# Nanobody substitutions against a putative actinomycete transcriptional regulator

A glutamate stood out from a helix of the target, a putative transcriptional regulator from Actinomycetes, with an arginine as its immediate neighbour. All structures were computed, and every effect on binding was a computational prediction, not an experimental measurement.

Target sequence: MAPAGDEQPSDHRVVCHLDQLLAERQMTLTELARRVGVTVVNLSVLKNDRARAVRFSTLTAICDVLECQPGDVFSVRPTDSPGPPDPSRDAAG

Starting nanobody: QVQLVESGGGLVQAEGSLRLSCLVSGDTSNYVSLGWYRQAPGKQREFVARISSSGSTYYADSVRGRFTISKDNSKKTLYLQMGSLQPEDTAVYYCRLLMWESYWGQGTQVTVSS

Structure prediction before any mutation:
């Protein structure tokens, strides 16, 4: 029988690059949420590396709006790497 | 150790052209994208252009149609061909590589005189 603690900690090493993609397009998270058809809260969780999953349908819509590919949205941090990426992308460059 | 070195900046007359280069060294086999940013004095750094590892490109509206980003994987070099240059394009141009985090060059100055 599996342990009762079915909740898995957020220990993945996936890094989301929505901040950079939004800055490149001078687009707000609110506008992306509107065009994708999801809540701002759902996208905020994804943007801040706190999501445990994303549906492929949501990922497709994000990529359609931002004119990009899934590989532009996510990368994987190497094991034993430094902390989160430099937040310099909060400006348009 | 990832390193980025920009070159090709300089002084150019308005309506002129200039080609920037960025040599990428180190282990970058799983990079997401390469890009160019610029910063004029007293302004925030702004996005110019990006090219994904797959070759897809994206441009800021202010440069679309005038600038072309490209890469040569065999030379590990990113390029920015800048045409129809205007004084407003004057800035320090920075090369950026995105993997799980961003790496930046030290920049190259572009000055467009009228």
């Amino acid at each position: 029988m599996a342990p009762a603690g079915d909740e898995q900690p957020s220990d993945h090493r996936v890094v989301c690059h929505l901040d950079q993609l939004l800055a490149e397009r001078q687009m707000t998270l609110t506008e992306l949420a509107r065009r994708v058809g999801v809540t701002v809260v759902n996208l905020s969780v994804l943007k801040n590396d706190r999501a445990r999953a994303v549906r492929f349908s949501t990922l497709t819509a994000i990529c359609d709006v931002l004119e990009c590919q899934p590989g532009d949205v996510f990368s994987v941090r190497p094991t034993d790497s430094p902390g989160p990426p430099d937040p310099s992308r909060d400006a348009a460059g | 150790q990832v390193q980025l070195v920009e070159s090709g900046g300089g002084l150019v007359q308005a309506e002129g052209s200039l080609r920037l280069s960025c040599l990428v060294s180190g282990d970058t086999s799983n990079y997401v994208s390469l890009g160019w940013y610029r910063q004029a004095p007293g302004k925030q750094r702004e996005f110019v252009a990006r090219i994904s590892s797959s070759g897809s490109t994206y441009y800021a509206d202010s440069v679309r149609g005038r600038f072309t980003i490209s890469k040569d994987n065999s030379k590990k070099t990113l390029y920015l061909q800048m045409g129809s240059l205007q004084p407003e394009d004057t800035a320090v141009y920075y090369c950026r590589l995105l993997m799980w985090e961003s790496y930046w060059g030290q920049g190259t100055q572009v000055t467009v005189s009228s």

Residues are numbered sequentially along each chain, not by an antibody scheme. The glutamate, Glu24, shared the site with the target's helical Gln20, Arg25 and Asp72 and its loop residues His17, Arg77 and Pro78. Each mutant was built from, and compared with, the best design up to that point, the current lead.

## 1. Y58Q + L98T

The nanobody's Tyr58 (CDR2) rested against the target's Glu24 and Arg25, and its Leu98 (CDR3) against His17. With both replaced, the modelled interaction got stronger, and this mutant became the current lead.

Gln58 touched only Arg25. Thr98 kept His17 and added packing and a hydrogen bond to Gln20, while the nanobody's Ser52 lost its hydrogen bond to Asp72. The threonine hydroxyl plausibly suited the polar Gln20, but neither substitution was tested separately.

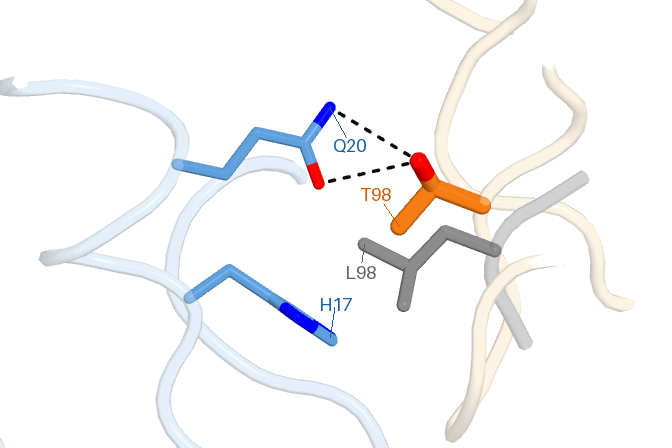
L98T beside His17 and Gln20, with the old side chain gray, the new one orange and target residues blue. The close-ups each come from a single predicted structure, whose polar contacts are dashed; only those that persist from model to model count as bonds in the text.

## 2. R50I + S52P

In CDR2, Arg50 formed salt bridges with the target's Glu24 and Asp72, despite lying near the like-charged Arg25. Ser52 only grazed Asp72. The pair of substitutions was predicted to destabilize the complex severely.

No reliable binding arrangement emerged. Isoleucine cannot form salt bridges and proline may have strained the loop, so either could have been responsible.

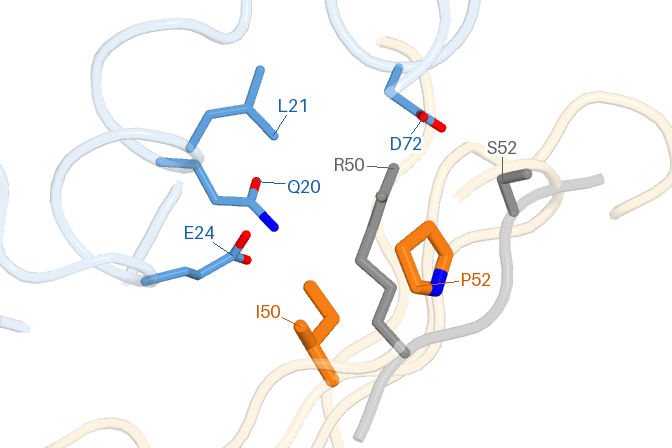
R50I and S52P with the target's Gln20, Leu21, Glu24 and Asp72.

## 3. S52A + M99F

Ser52 lay at the edge of Asp72, and Met99 (CDR3) hydrogen-bonded to the target's His17 through its backbone. Changing both was expected to hurt binding badly.

The nanobody could not be placed with confidence, leaving the effects of the lost hydroxyl and the added ring unresolved.

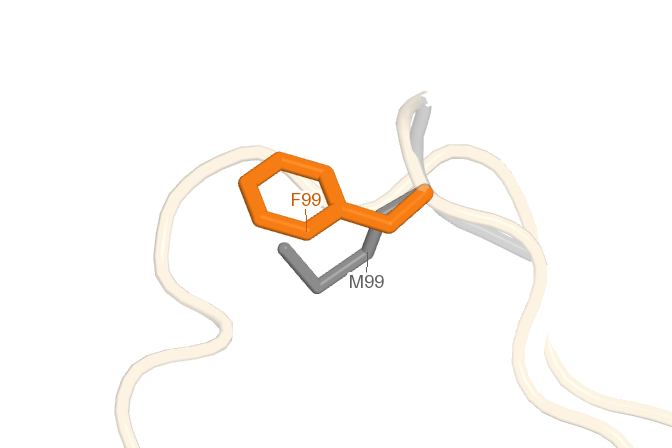
M99F, with no target residue near enough to be drawn.

## 4. T98H

Thr98 lay against the target's His17 and Gln20 and hydrogen-bonded to the latter. With histidine there, the modelled interaction became far weaker.

The model gave no dependable contacts. Histidine can also hydrogen-bond, but its ring may have been too large for this spot.

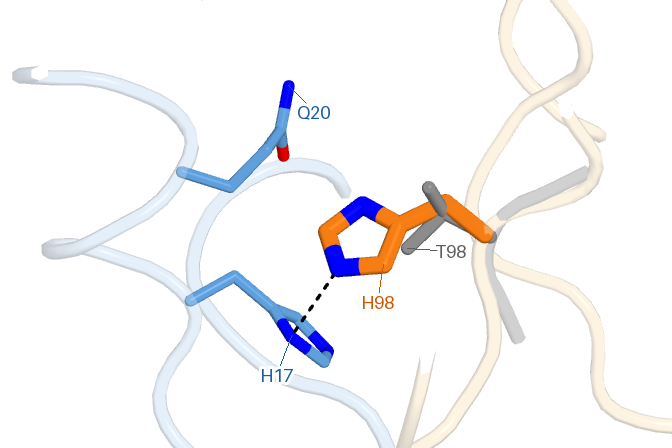
T98H next to the target's His17 and Gln20.

## 5. M99F

Met99, whose backbone bonded to His17, was now replaced on its own. Phenylalanine was predicted to destabilize the complex.

The backbone bond survived, so the contacts did not explain the loss. Mutant 3 had fared much worse against the same lead, suggesting that S52A had added harm there.

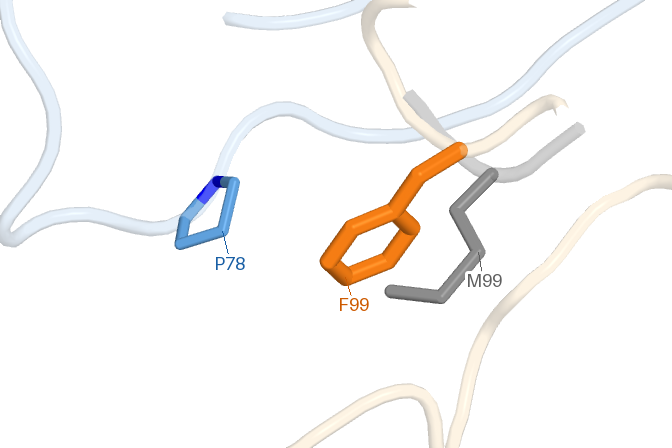
M99F near the target's Pro78.

## 6. S52N + T98N

Asparagine replaced both Ser52, which skimmed Asp72, and Thr98, which met His17 and Gln20. The modelled interaction weakened sharply.

The mutant's placement was uncertain. Keeping both positions polar was apparently not enough, although the loss could not be assigned to either.

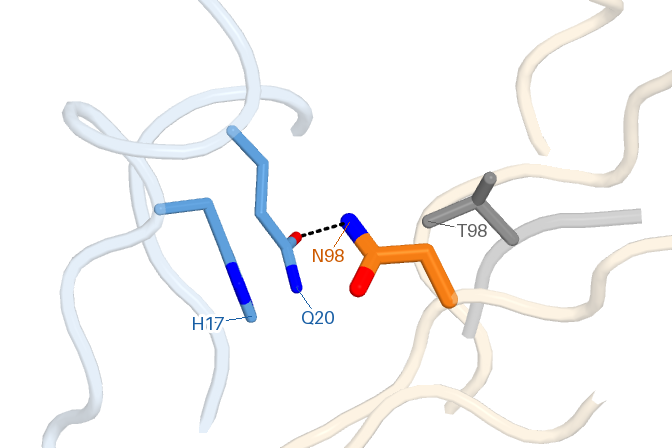
T98N with the target's His17 and Gln20.

## 7. R50L

Arg50, the salt-bridge partner of the target's Glu24 and Asp72, was exchanged for leucine. This single substitution was expected to hurt binding greatly.

No trustworthy complex was obtained. As in mutant 2, an uncharged, nonpolar side chain had replaced the arginine, probably leaving the acidic patch without a counter-charge.

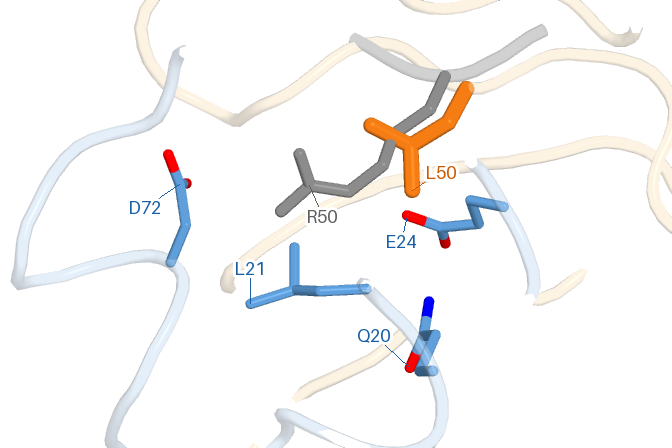
R50L among the target's Gln20, Leu21, Glu24 and Asp72.

## 8. Q58N + T98Q

Gln58 leaned on the target's Arg25, while Thr98 engaged His17 and Gln20. Shortening the first and lengthening the second made the modelled interaction weaker.

The nanobody shifted, and Arg50 stopped packing against Glu24. Asn58 only brushed Glu24 and Arg25, and Gln98 packed and hydrogen-bonded with His17 but gave up Gln20. Either change in reach could have disturbed the fit.

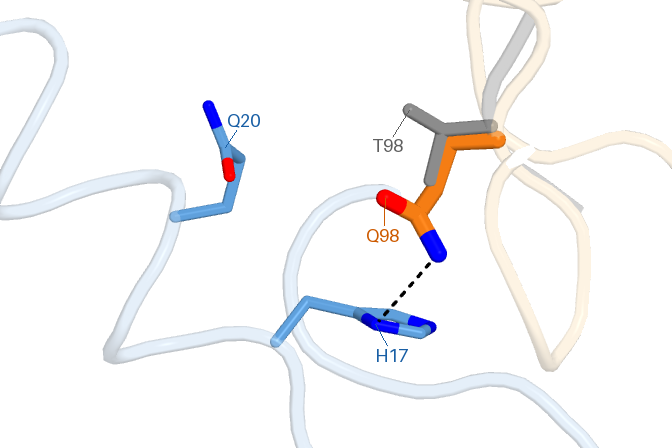
T98Q alongside the target's His17 and Gln20.

## 9. R96N

Arg96 (CDR3) lay against the target's Gln20 and hydrogen-bonded to it. Asparagine in its place was predicted to stabilize the complex, and the mutant became the current lead.

Asn96 scarcely reached Gln20. Arg50 also lost its salt bridge to Asp72, and Thr98 its packing on Gln20, though that hydrogen bond remained. These losses did not account for the gain; removing a long, charged side chain may have eased crowding.

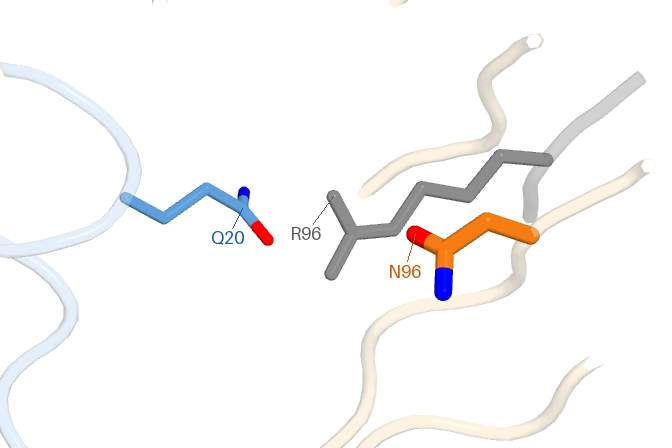
R96N beside the target's Gln20.

## 10. S33N + S52D

Ser33 (CDR1) and Ser52 made only glancing contact with the target's Gln20 and Asp72, respectively. A large destabilization was predicted when both were replaced.

The model did not settle on a credible arrangement. Asp52 could have repelled Asp72, but Asn33 may also have contributed.

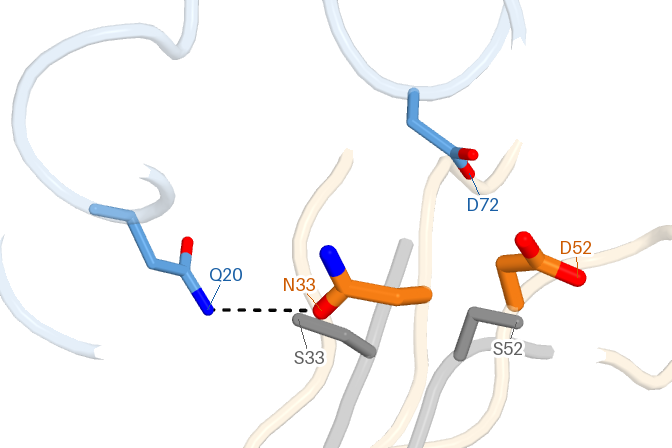
S52D and S33N with the target's Gln20 and Asp72.

## 11. V32I + S52I

Val32 (CDR1) packed against the target's Asp72, with Ser52 at that residue's margin. Two isoleucines left the modelled interaction much weaker.

No contacts could be read with confidence. Extra nonpolar bulk beside a carboxylate was a plausible cause, without singling out either position.

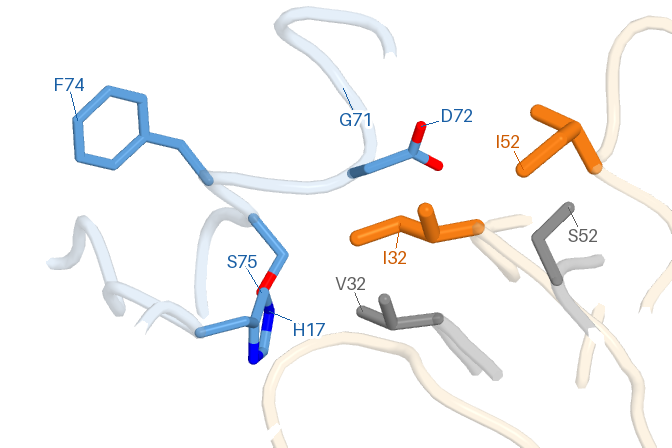
V32I and S52I with the target's His17, Gly71, Asp72, Phe74 and Ser75.

## 12. S52L

Ser52, still barely in contact with Asp72, was this time changed alone. Leucine was expected to hurt binding severely.

Again the nanobody lacked a reliable placement. Every mutant replacing Ser52 had fared badly, even with small alanine, so the hydroxyl or the local loop shape may have mattered as well as size.

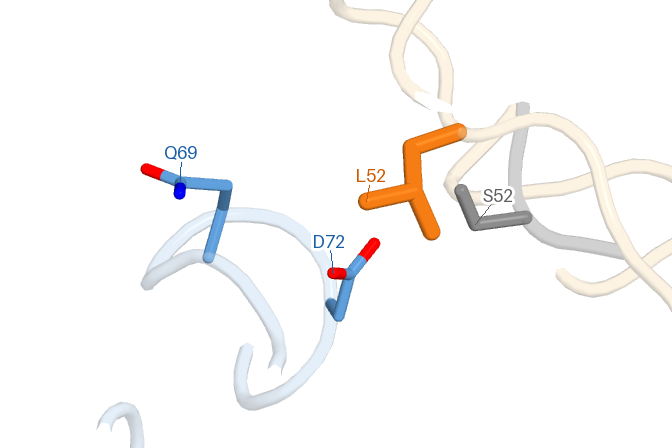
S52L near the target's Gln69 and Asp72.

## 13. T98H

This substitution was repeated with Asn96 present, where Thr98 packed on His17 and hydrogen-bonded to Gln20. It was predicted to destabilize the complex greatly.

The binding arrangement remained uncertain, suggesting that the shorter residue at position 96 had not made room for the ring.

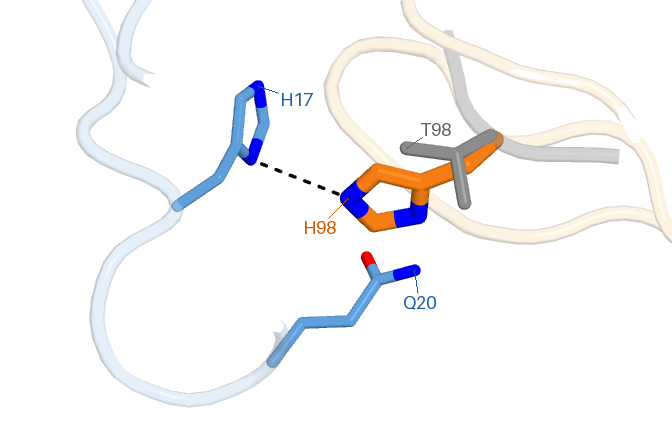
T98H with the target's His17 and Gln20.

## 14. W100R

Trp100 (CDR3) lay against the target's Arg77 and Pro78. With arginine instead, the modelled interaction was far weaker.

No convincing complex resulted. The substitution removed a broad ring suited to packing on proline and arginine, and probably brought like charges together.

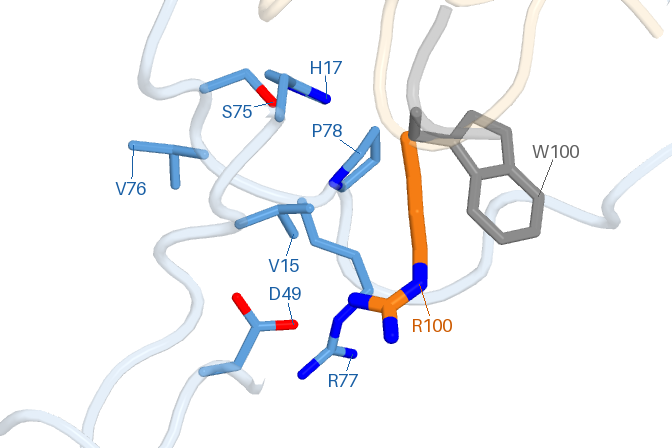
W100R with the target's Val15, His17, Asp49, Ser75, Val76, Arg77 and Pro78.

## 15. Q58F

Gln58, which rested on the target's Arg25, was changed to phenylalanine. The substitution was expected to help binding, and the mutant became the current lead.

Phe58 packed against the same arginine. An aromatic face may have offered better packing or a cation–π interaction. The starting tyrosine was also aromatic, but it had been removed together with Leu98, so its own merit was unknown.

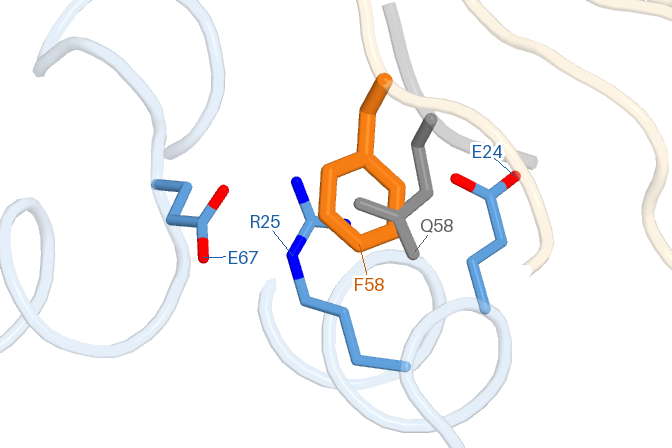
Q58F with the target's Glu24, Arg25 and Glu67.

## 16. T98H

With Phe58 in place, histidine again replaced Thr98, which touched His17 and hydrogen-bonded to Gln20. The modelled interaction got much weaker.

This time contacts could be read: His98 packed and hydrogen-bonded with both target residues, but Met99 lost its backbone bond to His17. The ring may have made its own contacts by displacing the neighbouring backbone.

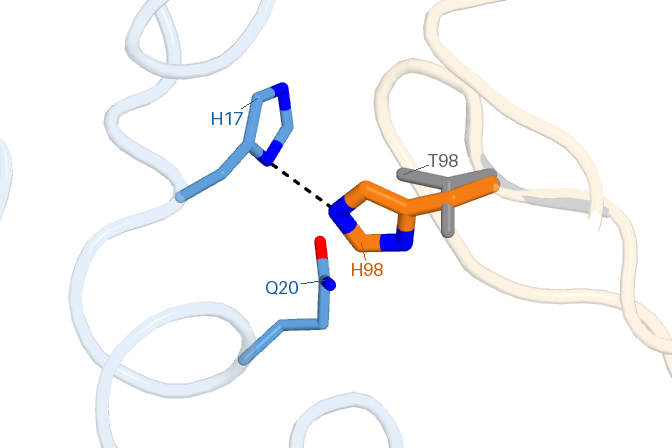
T98H with the target's His17 and Gln20, the old binder overlaid on the new pose.

## The final design and the site's preferences

Mutant 15 was the best overall, differing from the start by Y58F + R96N + L98T. Its modelled interaction was far stronger than the starting nanobody's, and its interface was predicted with moderate confidence.

Final nanobody: QVQLVESGGGLVQAEGSLRLSCLVSGDTSNYVSLGWYRQAPGKQREFVARISSSGSTFYADSVRGRFTISKDNSKKTLYLQMGSLQPEDTAVYYCNLTMWESYWGQGTQVTVSS

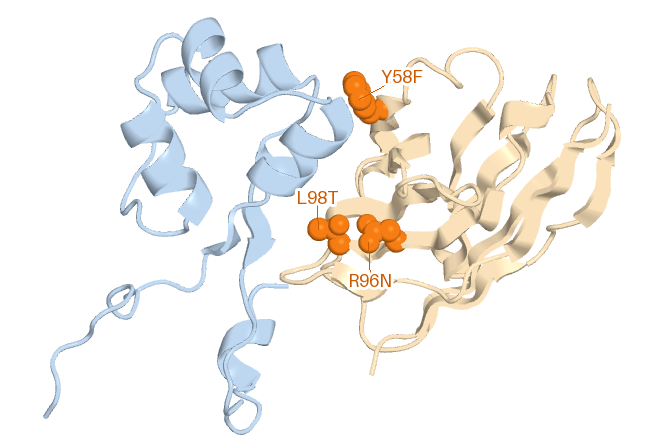
The final complex, with the target pale blue, the nanobody pale orange and side chains that differ from the start as orange spheres.

The predictions favored a positive charge facing the target's Glu24, supplied by the nanobody's Arg50. Framework residues Tyr37 and Phe47 also packed on that glutamate, the tyrosine adding a hydrogen bond, though neither was varied. Aromatic rings were preferred against the target's arginines: Phe58 on Arg25, and Trp100 on Arg77 and Pro78. Near His17 and Gln20, the models favored compact, polar Thr98 and Asn96, with Met99 keeping its backbone bond to His17. Beside Asp72, Ser52 was best retained, and Val32 supplied packing.

The predictions argued against a nonpolar residue at position 50, histidine at 98, phenylalanine at 99, arginine at 100 and added bulk at 52.